The site on this SH3 domain-containing protein from Kribbella posed a mixed chemical problem. Its strands displayed tyrosine and phenylalanine rings, while its loops carried both acidic and basic side chains. A binder had to cover the rings without stripping water from charges it could not pair. All structures and binding outcomes described here came from computation, not from experiment.

Target sequence: MKAITMLRTATAVLAVGAAAMLGVGPAQAATTASDSVSVSATSATVIYDCIWKTDYGIYLFRTPTSTTADYFVGKGVLITDLGCTGPVDGRHYTDCGGGSRWVHIDGTKHGWAALSCITFQRRVVRA

Starting antibody Fv: VH: EVQLVESGGGLVQPGGSLRLSCAASGFTISKYVMHWVRQAPGKGLEWVAYIFPGDGSTSYADSVKGRFTISADTSKNTAYLQMNSLRAEDTAVYYCARLGEGGSLDKDDDYWGQGTLVTVSS VL: DIQMTQSPSSLSASVGDRVTITCRASQSVDSKLAWYQQKPGKAPKLLIYSASSLQSGVPSRFSGSGSGTDFTLTISSLQPEDFATYYCQQLWNVPVTFGQGTKVEIK

Backbone model:
């Protein structure tokens, strides 16, 4: 007889997190506020931005396939992909270990960065 | 054919000023980082500055910060190095160069001018 | 700043010799290291980029190896035209820096 039954009282952590998640969810009772708020009711959409860091001094190209760059960013600089649009396929490259994937960078300096030349840092919620 | 031609070197007294030019042909300088690299007589290579004329980004070696200014005129396809408050240790051959940069994949090739001599002496 | 230290500062060799030049970076430059050849009165000429990639038009007797902080340029069989000064260079970080040079002389 070797059943080690760990009787664990599963305390519903829902009391803290679920109340916050269920009570204030973006899909609140639109039907209750529909008659007064349906014209103005909008679903809250959480928007994330992705922060990358340059591993090299890099050019930012006009498109993922272009050879024309309007900007240059030094090494070790934080750059932002607004909306975390992620990498897309584009022109083949041999620099930075090579690849064919590209990330769109937004801001004062903007354009397409070779994925192999940048390192993902974090995802942040847009205010 | 890519060519870089430096000019404007010469003899100048300490504390004086000089402007170097780098005329580029065979490519559009607004698409590339342009560098100045110098070499004192009998010494090794020392990076001086870069400019990306497309967005105006610049950087300088500590030895020249505050005294040298790199610039470009894209309508003339020419880069410049304004050198002020010159010192004896600034005596060198000055090269302009288009060096390879990370993420500039069709831009990995290297091109150098023949250099222009700057002599700082009383 | 990333210091680049070459070894040796000079060497004497005969035609046909295998020549090895080393370059050490004070911190990692990954593979963003170039090797240049310079002859008196001339601009530097790129031999090797990205640590080990042979530049177009450069003879196959030249090779590069290493990553991170320790790099090597090798000339497998020295030719008369190879007597020159050799520099390593990093483009990993600003300021761009060069090694102090290695002069290869005829024995």
């Amino acid at each position: 007889m070797k059943a080690i039954t760990m009787l664990r009282t599963a305390t519903a952590v829902l009391a803290v997190g679920a109340a916050a998640m269920l009570g204030v969810g973006p899909a609140q009772a639109a039907t209750t506020a529909s008659d007064s708020v349906s014209v103005s009711a909008t679903s809250a959409t959480v928007i994330y931005d992705c922060i990358w860091k340059t591993d090299y001094g890099i050019y930012l190209f006009r498109t993922p396939t272009s050879t024309t760059a309007d900007y240059f960013v030094g090494k070790g600089v934080l750059i932002t992909d607004l909306g975390c649009t992620g990498p897309v396929d584009g022109r083949h490259y041999t620099d930075c270990g090579g690849g064919s994937r590209w990330v769109h960078i937004d801001g004062t300096k903007h354009g397409w960065a070779a994925l192999s030349c940048i390192t993902f840092q974090r995802r942040v919620v847009r205010a | 054919e890519v060519q870089l031609v430096e000019s404007g070197g010469g003899l100048v007294q300490p504390g004086g000023s000089l402007r170097l030019s780098c005329a580029a042909s065979g490519f559009t300088i607004s698409k590339y980082v342009m560098h100045w690299v110098r070499q004192a007589p009998g010494k090794g290579l020392e990076w001086v500055a870069y400019i990306f004329p497309g967005d105006g980004s610049t950087s300088y070696a500590d030895s020249v910060k505050g005294r040298f200014t790199i610039s470009a005129d894209t309508s003339k396809n020419t880069a410049y190095l304004q050198m002020n408050s010159l010192r004896a240790e600034d005596t060198a051959v000055y090269y302009c160069a288009r060096l390879g940069e990370g993420g500039s994949l069709d831009k990995d090739d290297d091109y150098w001018g023949q250099g222009t001599l700057v002599t700082v002496s009383s | 700043d990333i210091q680049m230290t070459q070894s040796p500062s000079s060497l004497s060799a005969s035609v046909g010799d295998r020549v090895t030049i080393t370059c050490r970076a004070s911190q990692s430059v990954d593979s963003k290291l170039a090797w240049y050849q310079q002859k008196p009165g001339k601009a530097p000429k790129l031999l090797i980029y990205s640590a080990s990639s042979l530049q177009s038009g450069v003879p196959s007797r030249f090779s590069g190896s290493g990553s991170g902080t320790d790099f090597t340029l090798t000339i497998s069989s020295l030719q008369p035209e190879d007597f020159a000064t050799y520099y390593c260079q990093q483009l990993w970080n600003v300021p761009v820096t060069f090694g102090q040079g290695t002069k290869v002389e005829i024995k």

The prefixes H: and L: mark the antibody's heavy and light chains, each numbered sequentially, and residues without a prefix belong to the target. In the starting model, H:Val33, H:Tyr50 and H:Phe52 gathered around Phe72, H:Asp55 paired with Lys109, CDR-H3 reached Tyr59 and Asp95, and the light chain met Tyr56 and Lys75. This design served as the current lead until a variant outperformed it.

## Variant 1: L:Lys32

L:Lys32→Trp underperformed the starting design in silico and was dropped. The lysine had rested against Tyr56. A tryptophan might in principle stack on that ring, but the variant could not be placed reliably on the target, so its contacts offered no explanation.

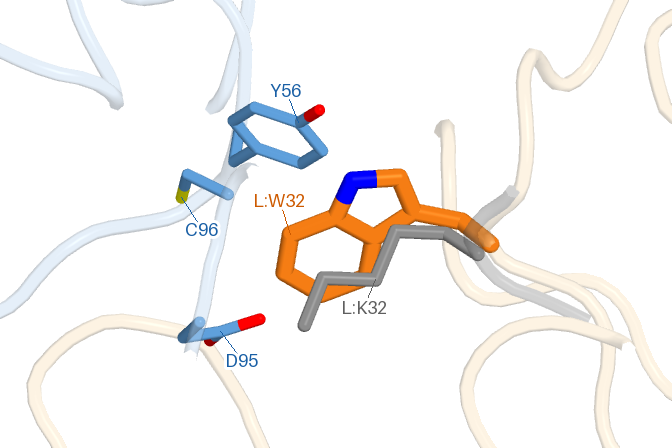
L:Lys32→Trp laid onto the earlier pose, with the old side chain gray, the new one orange, and target residues Tyr56, Asp95 and Cys96 blue. Dashes in these pictures mark polar contacts in a single prediction; the text follows the consensus of the predictions, so the two can differ.

## Variant 2: H:Phe52 and H:Ser104

With H:Phe52→Trp and H:Ser104→Asp, predicted binding was weaker, and the starting design stayed. H:Phe52 had nestled among Tyr59, Asp70, Tyr71 and Phe72, while H:Ser104 only grazed Tyr59, Phe61 and Asp95. No dependable pose emerged. The larger ring may have crowded its neighbors, or the new carboxylate may have repelled Asp95.

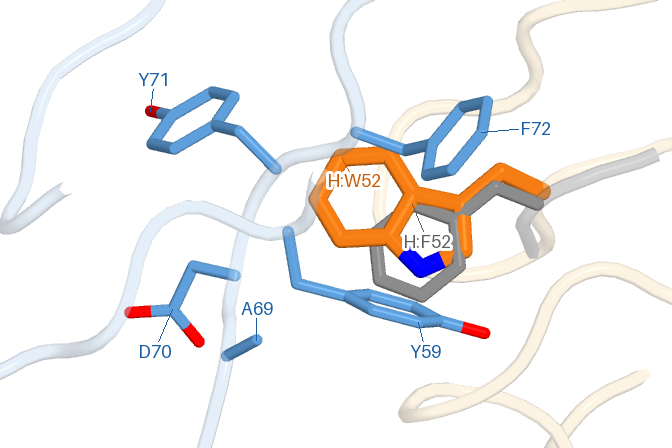
H:Phe52→Trp laid onto the earlier pose, beside Tyr59, Asp70, Tyr71 and Phe72.

## Variant 3: H:Gly54, L:Trp92 and L:Asn93

Together, H:Gly54→Lys, L:Trp92→Tyr and L:Asn93→Asp were computed to be favorable, and this variant became the current lead. Where glycine had scarcely reached Asp70, H:Lys54 lay against it and formed a salt bridge, despite the nearby positive charge of Arg62. L:Asp93 added a salt bridge to the existing contact with Lys75, and L:Tyr92 covered Tyr56 and Lys75 as the tryptophan had. The pose shifted, and H:Ser57 gained a hydrogen bond to the Phe72 backbone. Charge pairing plausibly contributed, although no mutation was isolated.

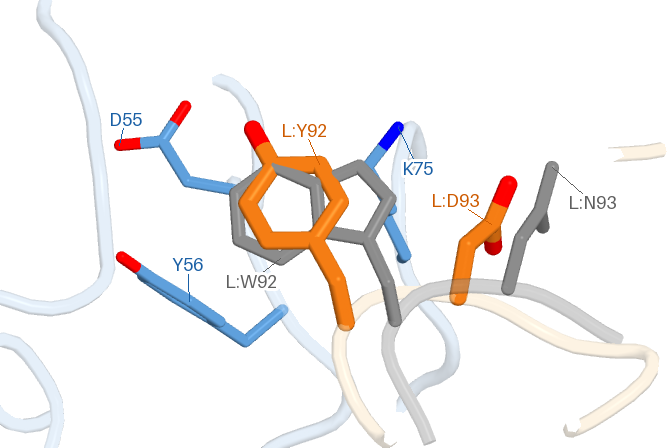
L:Trp92→Tyr and L:Asn93→Asp with target residues Asp55, Tyr56 and Lys75.

## Variant 4: H:Ser57 and H:Gly103

H:Ser57→Arg with H:Gly103→Pro was expected to hurt badly, and neither was kept. In the current lead, the serine hydrogen-bonded to Lys109 and the Phe72 backbone, and the glycine backbone bonded to Arg91 and Asp95. The variant had no trustworthy pose. Arginine could have been repelled by Lys109, while proline, which restricts the backbone and lacks an amide hydrogen, could have disrupted the loop's bonds.

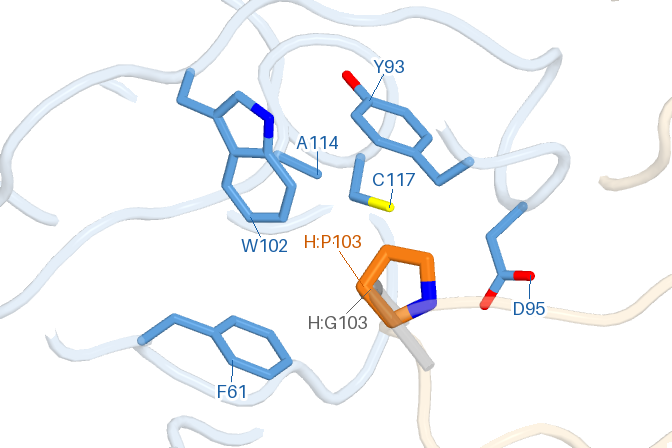
H:Gly103→Pro with Phe61, Tyr93, Asp95 and Trp102.

## Variant 5: H:Asp55 and H:Glu101

Predicted binding became far weaker after H:Asp55→Ser and H:Glu101→Phe, so the current lead stood. The aspartate had done three jobs, lying against Tyr71, hydrogen-bonding to the Phe72 backbone and pairing with Lys109. H:Glu101 had leaned on Tyr59 and Phe72. Serine could not supply the salt bridge, a likely cost, but with the complex poorly defined, the phenylalanine's share remained unknown.

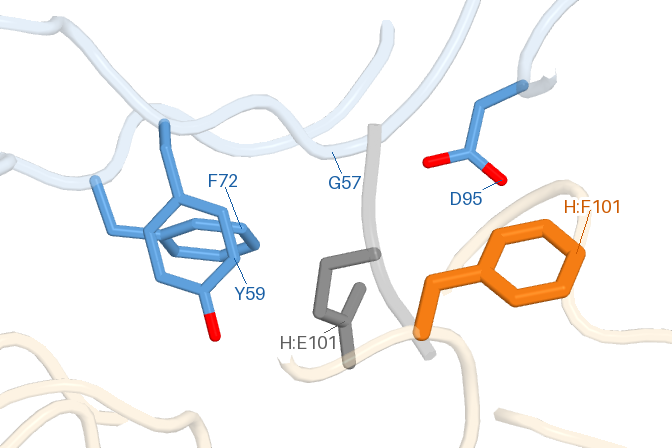
H:Glu101→Phe superposed on the earlier pose, near Tyr59, Phe72 and Asp95.

## Variant 6: H:Phe52

On its own, H:Phe52→Val was computed to be strongly unfavorable and was discarded. The phenyl ring had spanned Tyr59, Asp70, Tyr71 and Phe72, and without it no convincing binding mode appeared. Valine is also hydrophobic, but short and branched, which suggested that this position depended on the reach and flat face of the ring.

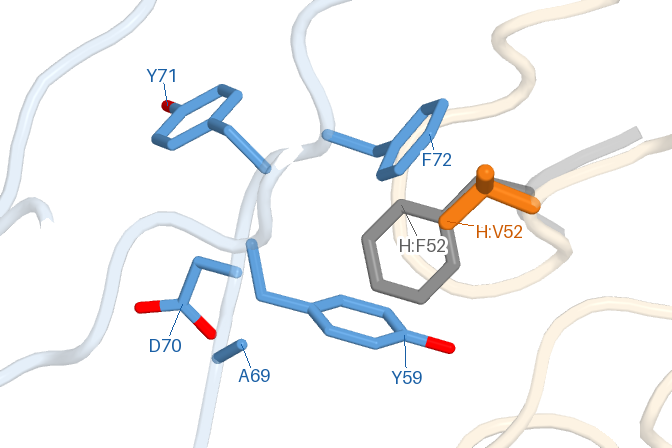
H:Phe52→Val laid onto the earlier pose, among Tyr59, Asp70, Tyr71 and Phe72.

## Variant 7: H:Asp55, L:Tyr92 and L:Asp93

The combination of H:Asp55→Ser, L:Tyr92→Pro and L:Asp93→Asn greatly underperformed the current lead in silico and was set aside. It removed the carboxylates that had paired with Lys109 and Lys75, along with the ring that had covered Tyr56 and Lys75. Any of these losses could have mattered, and the new pose was too uncertain to separate them.

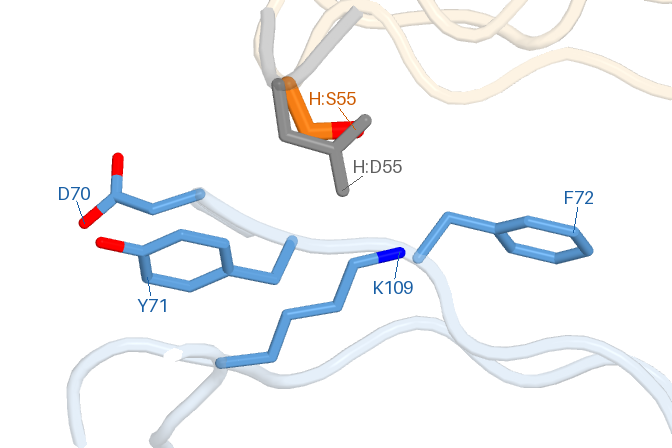
H:Asp55→Ser superposed on the earlier pose, with Tyr71, Phe72 and Lys109.

## Variant 8: H:Asp55 and H:Glu101

H:Asp55→Asn and H:Glu101→Pro gave much weaker predicted binding and were not carried forward. Asparagine preserved the size of aspartate but not the charge that had paired with Lys109, and proline may have distorted CDR-H3 where the glutamate had met Tyr59 and Phe72. The model yielded no reliable contacts. All three variants that neutralized H:Asp55 fared poorly, though each carried other mutations.

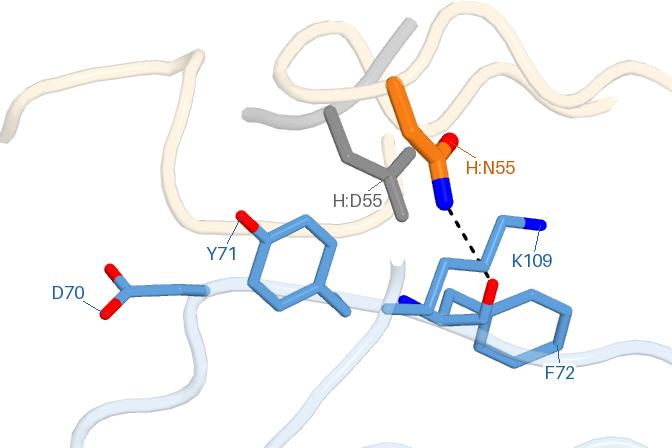
H:Asp55→Asn with Asp70, Tyr71, Phe72 and Lys109.

## Variant 9: H:Asp106

The single mutation H:Asp106→Glu was expected to help, and it joined the current lead. The aspartate had hydrogen-bonded to Thr94, whereas the longer glutamate only brushed Arg91 and His92. As the pose shifted, L:Lys32 gained a salt bridge with Asp95 and L:Asp93 lost its bridge with Lys75. The local contacts did not explain the gain, which may have come from this repositioning.

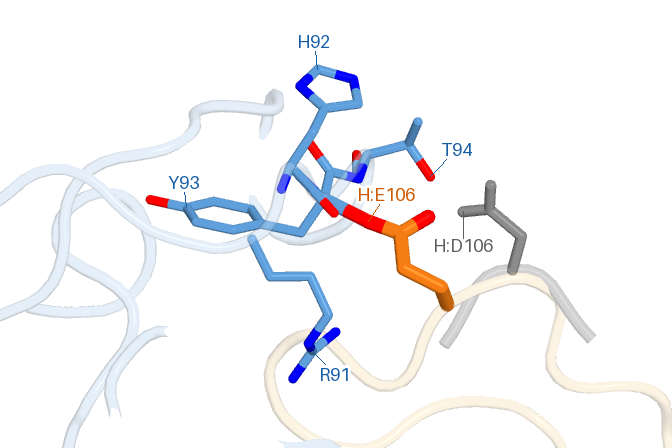
H:Asp106→Glu with Arg91, His92, Tyr93 and Thr94.

## Variant 10: H:Val33 and H:Ser104

Predicted binding was stronger with H:Val33→Leu and H:Ser104→Met, and both were retained. Like valine, leucine sat against Tyr59 and Phe72 and bonded to Tyr59 through its backbone. The contacts changed more at the other position. Serine had only skimmed the surface, but H:Met104 settled against Phe61, Tyr93 and Asp95, with its backbone hydrogen-bonded to Arg91. A long, flexible, nonpolar side chain probably suited this aromatic patch, although leucine may also have contributed.

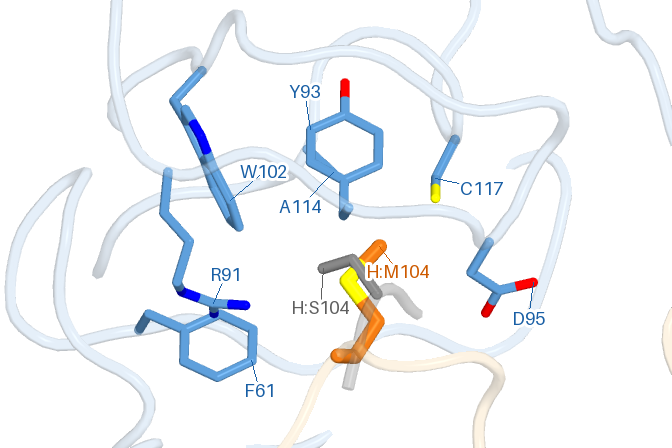
H:Ser104→Met with Phe61, Arg91, Tyr93, Asp95 and Trp102.

## Variant 11: H:Tyr50 and H:Phe52

H:Tyr50→Phe plus H:Phe52→Arg was computed to be highly unfavorable, leaving the current lead unchanged. Both original rings had touched Phe72, and H:Phe52 also met Tyr59, Asp70 and Tyr71. The variant found no well-defined orientation. Placing a charge among those target rings seemed the likelier problem, even with Asp70 nearby, but the loss of the tyrosine hydroxyl was not tested separately.

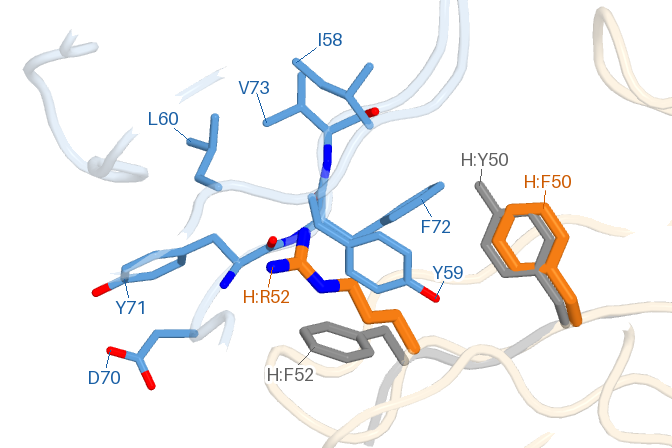
H:Phe52→Arg and H:Tyr50→Phe laid onto the earlier pose, near Tyr59, Asp70, Tyr71 and Phe72.

## Variant 12: H:Lys54 and H:Leu105

A variant carrying H:Lys54→Leu and H:Leu105→Ile underperformed by a wide margin in silico and was dropped. The first mutation removed the charge that had paired with Asp70. The second moved a branch point closer to the backbone in a side chain that had fitted against Tyr59 and Phe61. Either might have been costly, and no credible pose was available to distinguish them.

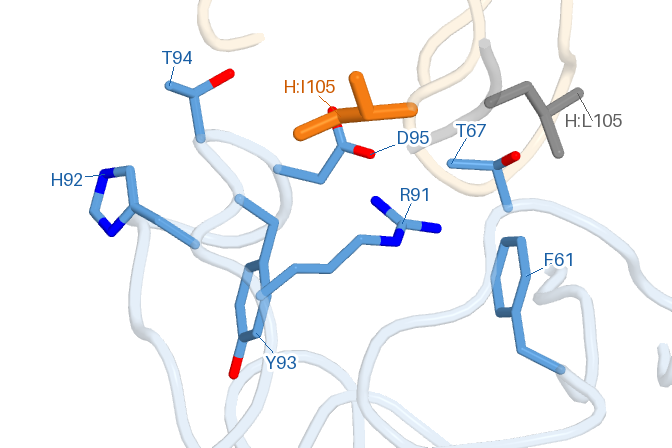
H:Leu105→Ile with Phe61, Thr67, Arg91 and Tyr93.

## Variant 13: H:Leu33 and H:Tyr50

H:Leu33→Met and H:Tyr50→Lys were expected to hurt severely, so the current lead remained. Leucine had contacted Tyr59 and Phe72, and tyrosine had also rested on Phe72. The replacements could not be positioned with confidence. Two flexible chains, one of them charged, may have made a poorer seat for that target ring.

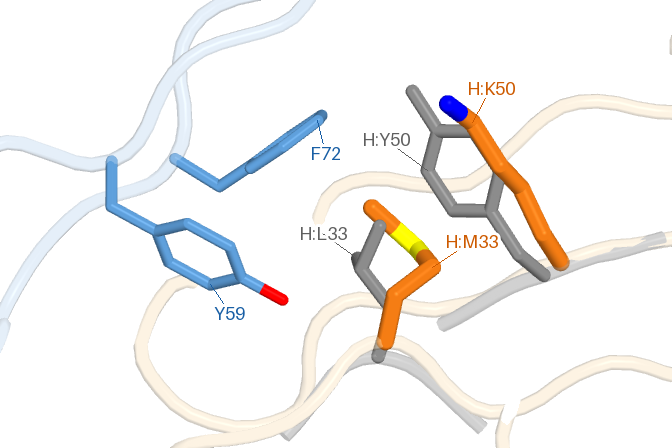
H:Leu33→Met and H:Tyr50→Lys superposed on the earlier pose, with Tyr59 and Phe72.

## Variant 14: H:Tyr50

H:Tyr50→Thr alone made predicted binding far weaker and was not kept. Unlike the tyrosine on Phe72, threonine made no persistent contact with the target. The antibody shifted, bringing L:Leu91 against Ile4 but losing the hydrogen bond from L:Asp30 to Tyr56 and the contact of L:Tyr92 with Lys75. The large ring therefore seemed to help hold both chains in register.

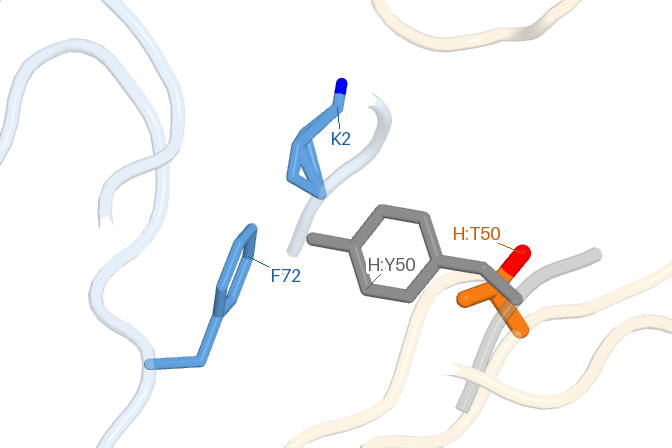
H:Tyr50→Thr with Lys2 and Phe72.

## Variant 15: H:Ser57 and H:Gly103

The pair H:Ser57→Asn and H:Gly103→Arg outperformed the current lead in silico and was carried forward. Asparagine kept the hydrogen bond to the Phe72 backbone but lost the one to Lys109. The glycine had by then only grazed Arg91, and the arginine found no lasting partner. Elsewhere, H:Glu106 gained a backbone-to-backbone hydrogen bond with Thr67. The mutated residues' own contacts did not account for the result, though a subtle adjustment of CDR-H3 might have.

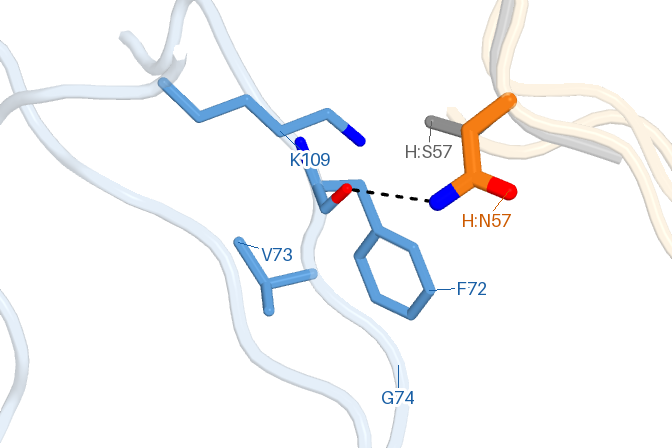
H:Ser57→Asn with Phe72, Val73, Gly74 and Lys109.

## Variant 16: H:Met104 and H:Leu105

H:Met104→Ser with H:Leu105→Glu was computed to be very unfavorable, and neither was retained. Methionine had engaged Phe61, Tyr93, Asp95 and Trp102, with a backbone bond to Arg91, whereas serine reached only Tyr93. Glutamate traded leucine's contacts with Tyr59 and Phe61 for a salt bridge to Arg91. In the shifted pose H:Arg103 met Tyr59, but H:Leu33 no longer lay against that ring and the bond from H:Glu106 to Thr67 disappeared. The new ion pair apparently could not repay the lost nonpolar contact.

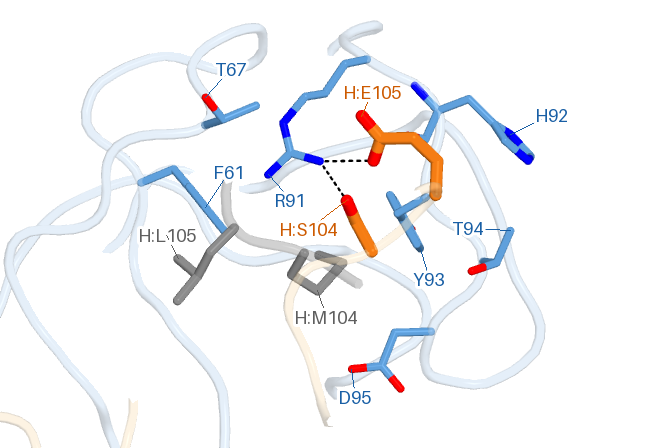
H:Met104→Ser and H:Leu105→Glu with Phe61, Thr67, Arg91, Tyr93 and Asp95.

## The resulting design

Variant 15 was the best overall, with a confidently modelled interface and far stronger predicted binding than the start. It carried H:Val33→Leu, H:Gly54→Lys, H:Ser57→Asn, H:Gly103→Arg, H:Ser104→Met, H:Asp106→Glu, L:Trp92→Tyr and L:Asn93→Asp.

Final sequence: VH: EVQLVESGGGLVQPGGSLRLSCAASGFTISKYLMHWVRQAPGKGLEWVAYIFPKDGNTSYADSVKGRFTISADTSKNTAYLQMNSLRAEDTAVYYCARLGEGRMLEKDDDYWGQGTLVTVSS VL: DIQMTQSPSSLSASVGDRVTITCRASQSVDSKLAWYQQKPGKAPKLLIYSASSLQSGVPSRFSGSGSGTDFTLTISSLQPEDFATYYCQQLYDVPVTFGQGTKVEIK

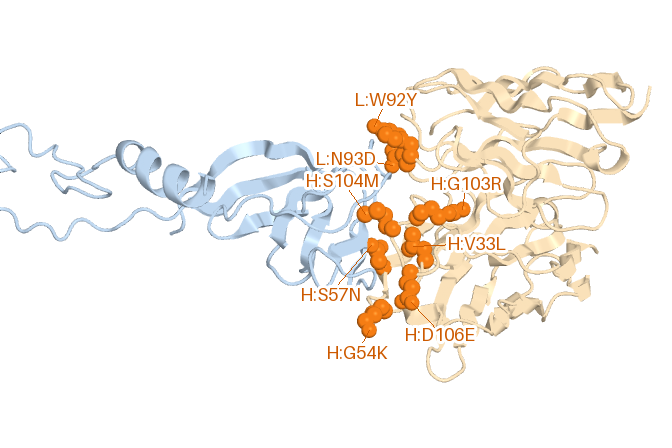
The whole final complex, with the target pale blue, the binder pale orange, and side chains that differ from the start as orange spheres.

The predictions favored aromatic and sizable nonpolar side chains against the target's rings. The clearest cases were H:Tyr50 on Phe72 and H:Phe52 across Tyr59, Tyr71 and Phe72, where a small branched replacement alone was very costly. Variants with tryptophan or arginine in place of H:Phe52 also lost ground. H:Leu33 on Tyr59 and Phe72, H:Met104 among Phe61, Tyr93 and Trp102, and H:Leu105 on Tyr59 and Phe61 extended this surface, though their support came from combined mutations.

Around that core, the favored designs matched charges: H:Lys54 with Asp70, H:Asp55 with Lys109, and L:Lys32 with Asp95. They also kept a small polar side chain, such as H:Asn57, on the Phe72 backbone and a ring, such as L:Tyr92, over Tyr56 and Lys75. H:Glu106 was preferred to aspartate, for reasons that stayed unclear.

The predictions argued against shrinking the central rings or replacing L:Lys32 with tryptophan. More tentatively, because those mutations came in groups, they disfavored charges in the nonpolar core, neutralizing the CDR-H2 salt bridges, and introducing proline at contact positions in the CDR3 loops.